Side-chain requirements of a minibinder against a bacterial DUF2695 protein

An acidic protein surface poses a chemical problem: its carboxylates are well solvated, and a binder must compensate for the water it displaces. The site on this bacterial DUF2695 domain-containing protein is such a surface, mostly helical, with a few nonpolar residues among many glutamates and aspartates.

Target sequence: MDEKQRKKELTKEFKQKQREAFEQSLPMERVLFEKLFDYLDIKLEENECDDTNKLTREFLTKNKIENNQAVLSWLSENGGYCDCEILANIEEKFD

Starting minibinder, 63 residues: SSPLQFAMKAFARIERLSAKKGTEAAERDLAEARRIMADVFQGKMSASEAVKELRRIIRRLKQ

All structures and outcomes here are predictions from a model, and none has been checked by experiment. Each variant is compared with the parent, the best design up to that point.

At the start, Phe6 and Lys9 in helix 1 of the binder lie around target Ala88, while binder Arg13, Arg16 and Leu17 face the target's acidic stretch from Glu91 to Asp95. From helix 3, binder Lys52, Arg55, Arg56, Arg59 and Lys62 reach toward target Glu34, Asp41, Glu45 and Glu91.

The first variant, R59A, has reduced predicted binding. In the parent, binder Arg59 lies against target Asp41 and forms a salt bridge with it. Alanine has neither the charge nor the reach to do this, which may be why the variant cannot be placed reliably on the target.

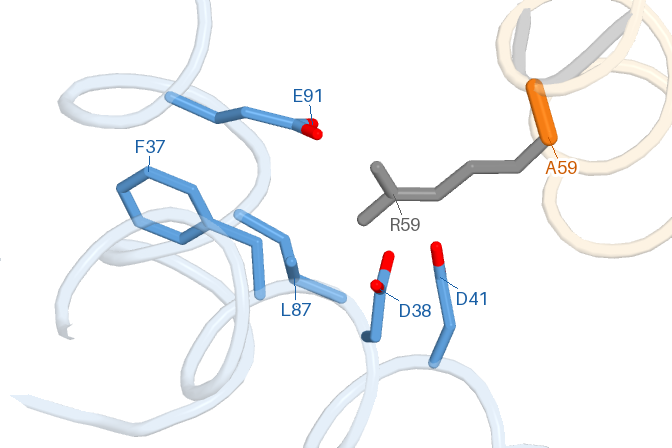
R59A overlaid on the parent's pose near target Asp38 and Asp41, with the old side chain in gray, the new one in orange and target residues in blue. In every panel, a dashed line is a polar contact in that particular model; the text follows the consensus of the predictions, so the two can differ.

R16K with R59K leaves predicted binding about unchanged, and the parent stays. Binder position 16 loses its salt bridge to target Glu92, while binder Lys59 pairs with both Asp38 and Asp41 of the target. The mutations may each matter little, or they may offset one another.

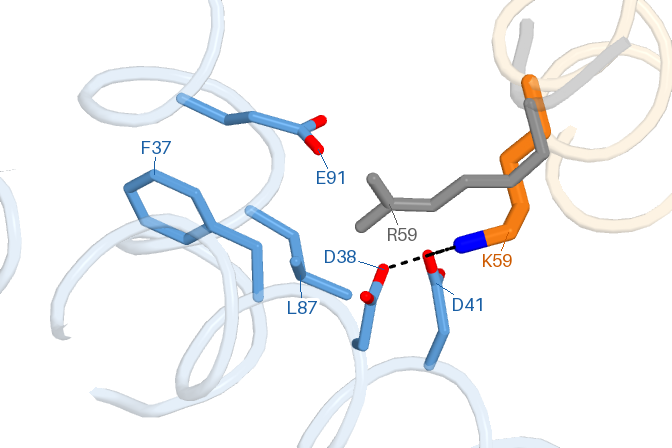
R59K beside target Asp38 and Asp41.

Predicted affinity decreases with R55Y. Binder Arg55 bridges target Asp41 and Glu91 and rests against target Leu87. Tyrosine offers a nonpolar face but no charge for the two carboxylates, a plausible reason that the variant has no well-defined binding mode.

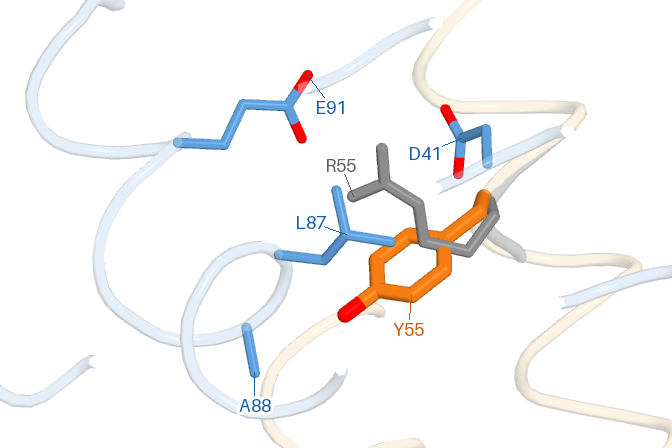
R55Y overlaid on the parent's pose among target Asp41, Leu87 and Glu91.

With R13K, R59N and K62R together, computed binding goes down sharply. In the parent, binder Arg13 pairs with target Glu91 and Asp95, Arg59 with target Asp41, and Lys62 with target Glu34 and Glu91. The variant's placement is uncertain. Shorter reach at 13 and lost charge at 59 could both contribute, but the three effects cannot be separated.

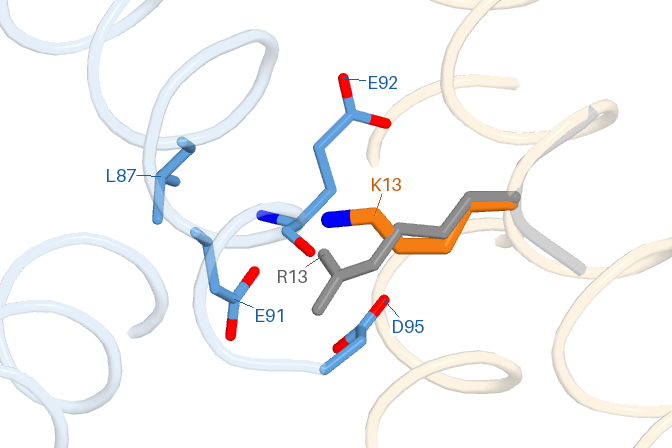
R13K overlaid on the parent's pose near target Glu91, Glu92 and Asp95.

The combination of R16I, K52N and R59K is inferior by the score. Binder Lys59 again pairs with target Asp38 and Asp41, but Ile16 gives up the salt bridge to target Glu92, and Asn52 loses the hydrogen bond to the backbone of target Glu45. Removing two positive charges opposite an acidic surface may be the cost, although no single mutation can be blamed.

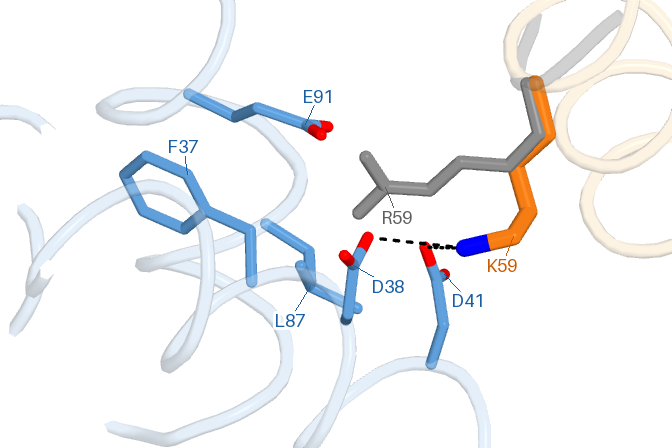
R59K with target Phe37, Asp38 and Asp41.

K9E is expected to hurt binding. Binder Lys9 lies along target Ala88 and Asn89 and forms a salt bridge with target Glu92. Reversing its charge probably turns that attraction into repulsion, and no dependable complex emerges.

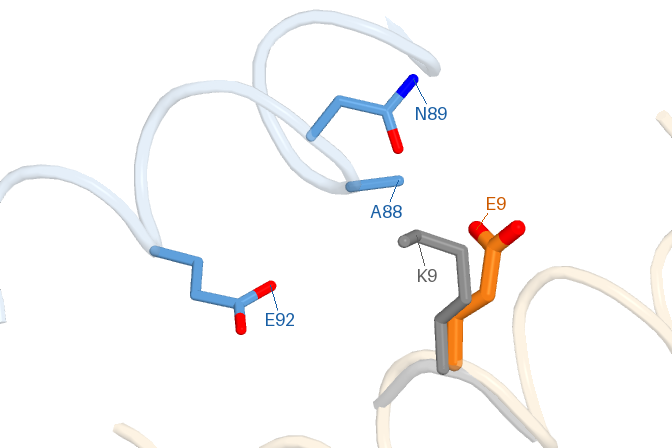
K9E near target Ala88, Asn89 and Glu92.

R55F with K62H greatly reduces predicted binding, and the binder's position is unresolved. Both original side chains pair with target Glu91, with binder Arg55 also reaching target Asp41 and binder Lys62 reaching target Glu34. Phenylalanine and a mostly neutral histidine are unlikely to replace these salt bridges, though the share of each in the loss is unknown.

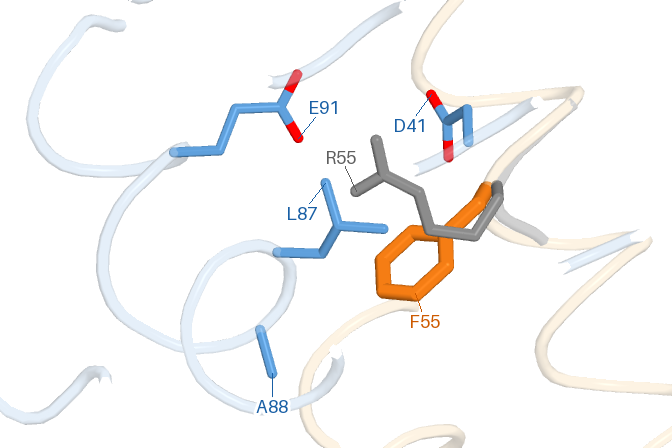
R55F overlaid on the parent's pose beside target Asp41, Leu87 and Glu91.

For R55K, predicted affinity decreases steeply, again without a reliable placement. Charge alone therefore appears insufficient at binder position 55. The broad guanidinium of arginine can donate hydrogen bonds in several directions, and it may span target Asp41 and Glu91 in a way that the single ammonium of lysine cannot.

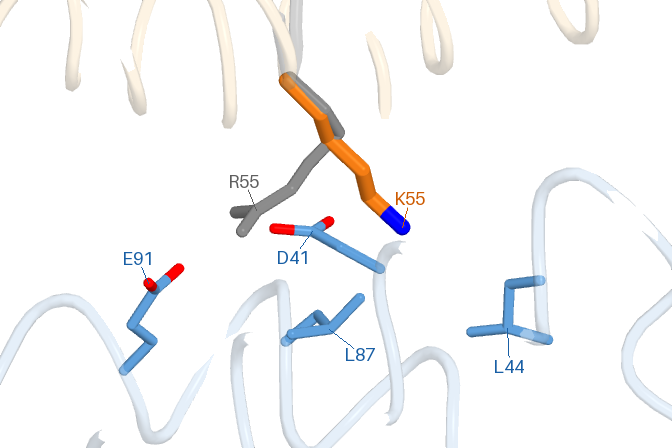
R55K overlaid on the parent's pose among target Asp41, Leu44, Leu87 and Glu91.

A19E makes little difference to computed binding and is not kept. Neither alanine nor glutamate at this helix 1 position has a persistent contact with the target, so the added negative charge seems too remote to matter.

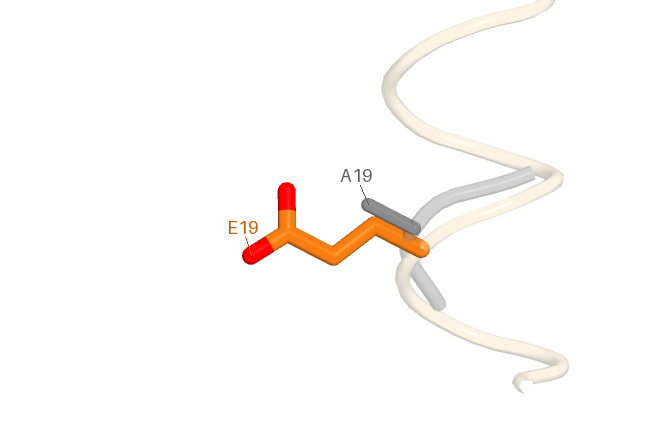
A19E, with no target residue close enough to be drawn.

S1M improves predicted binding, and this variant becomes the parent. Serine at the binder's N-terminus has no stable partner, whereas methionine grazes target Glu85 and Asn89. The longer, less polar side chain may cover a little more surface, but such light contact explains the gain only in part.

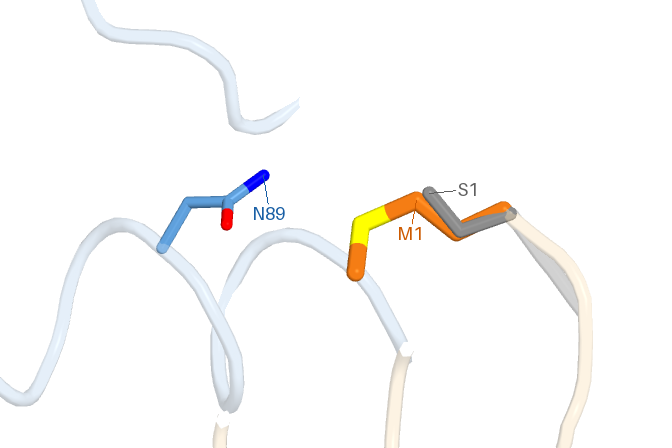
S1M near target Asn89.

Computed binding goes up with R16Y and R59H, and both are carried forward. Binder Tyr16 drops the salt bridge to target Glu92 and finds no lasting replacement. Binder Arg59, which in this parent pairs with target Asp38 and Asp41, gives way to a histidine that sits against Asp41 and hydrogen-bonds to it.

Contacts also shift elsewhere. Binder Met1 settles against target Cys84 and Glu85 and gains a backbone hydrogen bond to target Asp51, while binder Phe6, Lys9 and Leu17 lose their links to target Glu85, Glu92 and Asp95, respectively. The gain may come from this reseating of the N-terminus, and it cannot be assigned to either mutation alone.

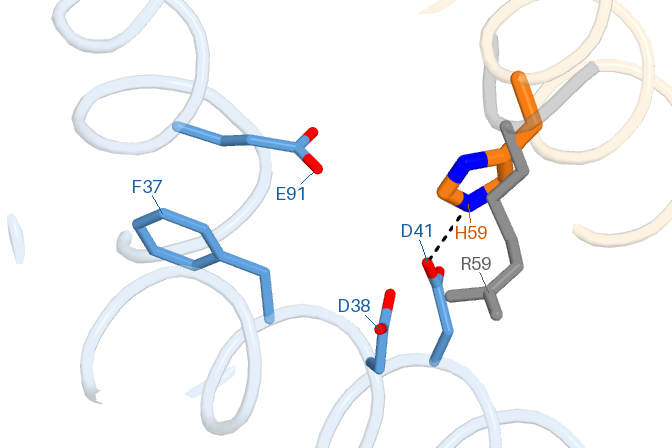
R59H beside target Asp38 and Asp41.

R13N is far inferior by the score. Binder Arg13 runs along target Glu91 and Glu92 and forms salt bridges with Glu91 and Asp95, whereas asparagine only brushes target Ala88 and Glu92. A short, neutral amide apparently cannot engage this acidic cluster.

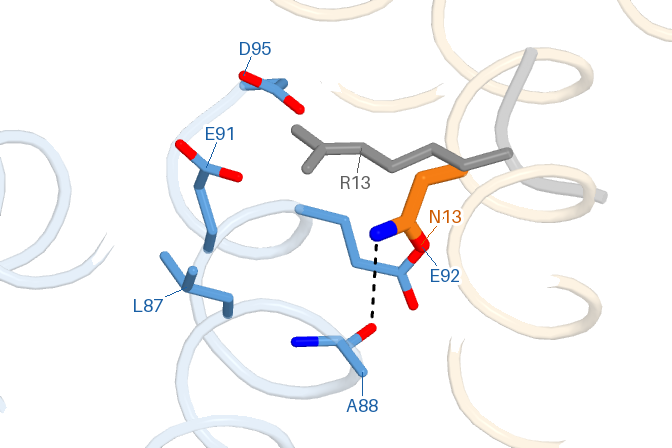
R13N with target Ala88, Glu91, Glu92 and Asp95.

With K62R alone, predicted affinity holds roughly level, and the parent is retained. Binder Lys62 here pairs only with target Glu91; arginine lies against that residue, keeps the salt bridge and adds others to target Glu34 and Asp95. The richer contacts do not explain the flat result, although exposed salt bridges often return little more than their desolvation costs.

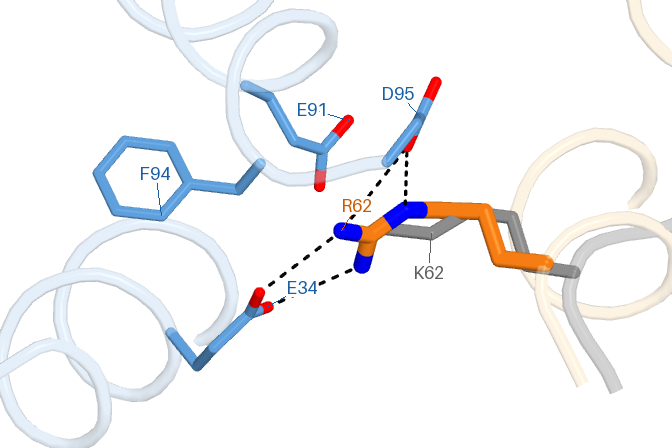
K62R among target Glu34, Glu91, Phe94 and Asp95.

Predicted affinity increases when K52N, H59R and K62R are combined, giving a new parent. Binder Asn52 stays against target Glu45 but loses the hydrogen bond to its backbone. Binder Arg59 restores the salt bridge to target Asp41, and binder Arg62 again joins target Glu34, Glu91 and Asp95. Since K62R alone is about neutral on the same parent, the gain seems to need at least one of the other mutations, perhaps acting together with it.

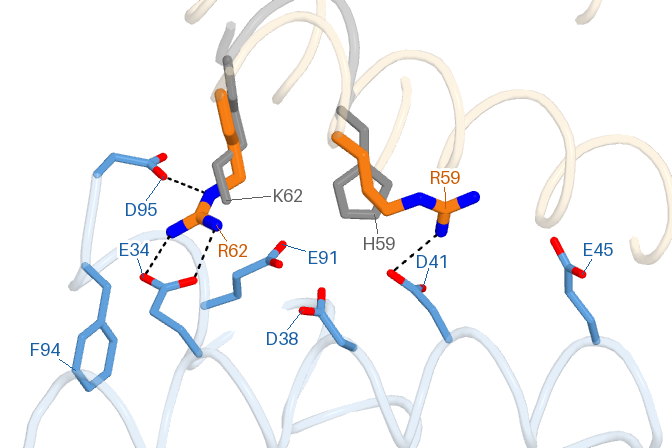
K62R and H59R with target Glu34, Asp38, Asp41, Glu91 and Asp95.

M1I with N52Y is expected to hurt binding severely. Binder Ile1 only skims target Cys84, Glu85 and Ala88, where methionine fits closely, and the backbone hydrogen bond to target Asp51 disappears. Binder Tyr52 still touches target Glu45, but nearby binder Ser48 loses its hydrogen bond to target Glu48. Binder Lys9 also trades a hydrogen bond to target Asn89 for a salt bridge to target Glu92. Branched isoleucine may fit less well than flexible methionine, or bulky tyrosine may displace helix 3; the variant does not distinguish these causes.

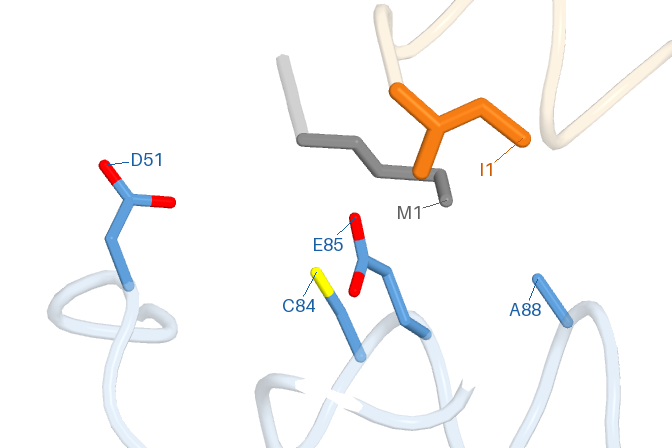
M1I near target Asp51, Cys84, Glu85 and Ala88.

Predicted binding is essentially unchanged by E24K, which is not retained. Binder position 24 lies in helix 2, and neither side chain consistently meets the target. Added positive charge seems to offer little at this distance from the site.

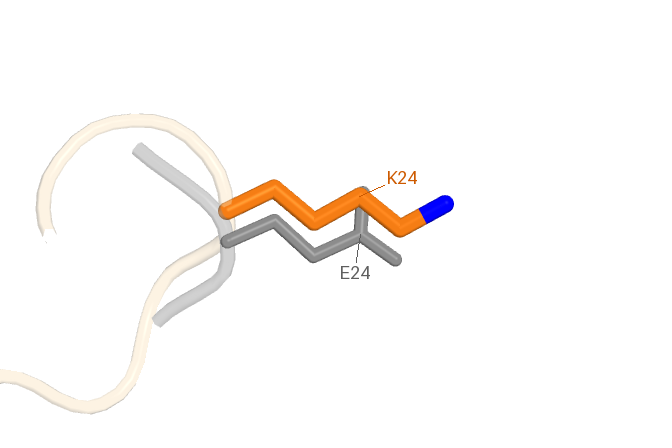
E24K, with no target residue near enough to appear.

The best design overall is the variant produced by K52N, H59R and K62R, and it is far superior to the start by the score, with a confidently predicted interface. Its net mutations are S1M, R16Y, K52N and K62R, position 59 having returned to arginine.

Final sequence: MSPLQFAMKAFARIEYLSAKKGTEAAERDLAEARRIMADVFQGKMSASEAVNELRRIIRRLRQ

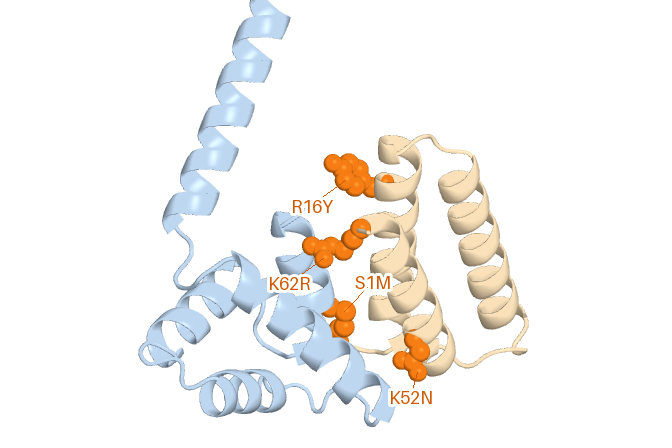
The final complex, with the target in pale blue, the binder in pale orange and the side chains that differ from the start as orange spheres.

The predictions favor a binder that sets arginines directly against the target's carboxylates. The clearest cases are binder Arg55, between target Asp41 and Glu91, and binder Arg13, between target Glu91 and Asp95. Binder position 59 appears to need a side chain that can reach and bond to target Asp41, as arginine, lysine and histidine each do, while position 62 accepts lysine or arginine. Near target Cys84 and Ala88, the favored design places a flexible methionine at binder position 1 alongside Phe6 and Lys9. Binder Phe6, Ser48 and Arg56 all contact the target but are never mutated, so their importance is untested.

The predictions argue against lysine or an aromatic ring at binder position 55, a short neutral residue at 13, alanine at 59 and an acid at 9, as well as isoleucine at 1 combined with tyrosine at 52. The salt bridge from position 16 appears dispensable, and charge changes at 19 and 24 do little. The placement and shape of each positive group seem to count for more than the binder's net charge.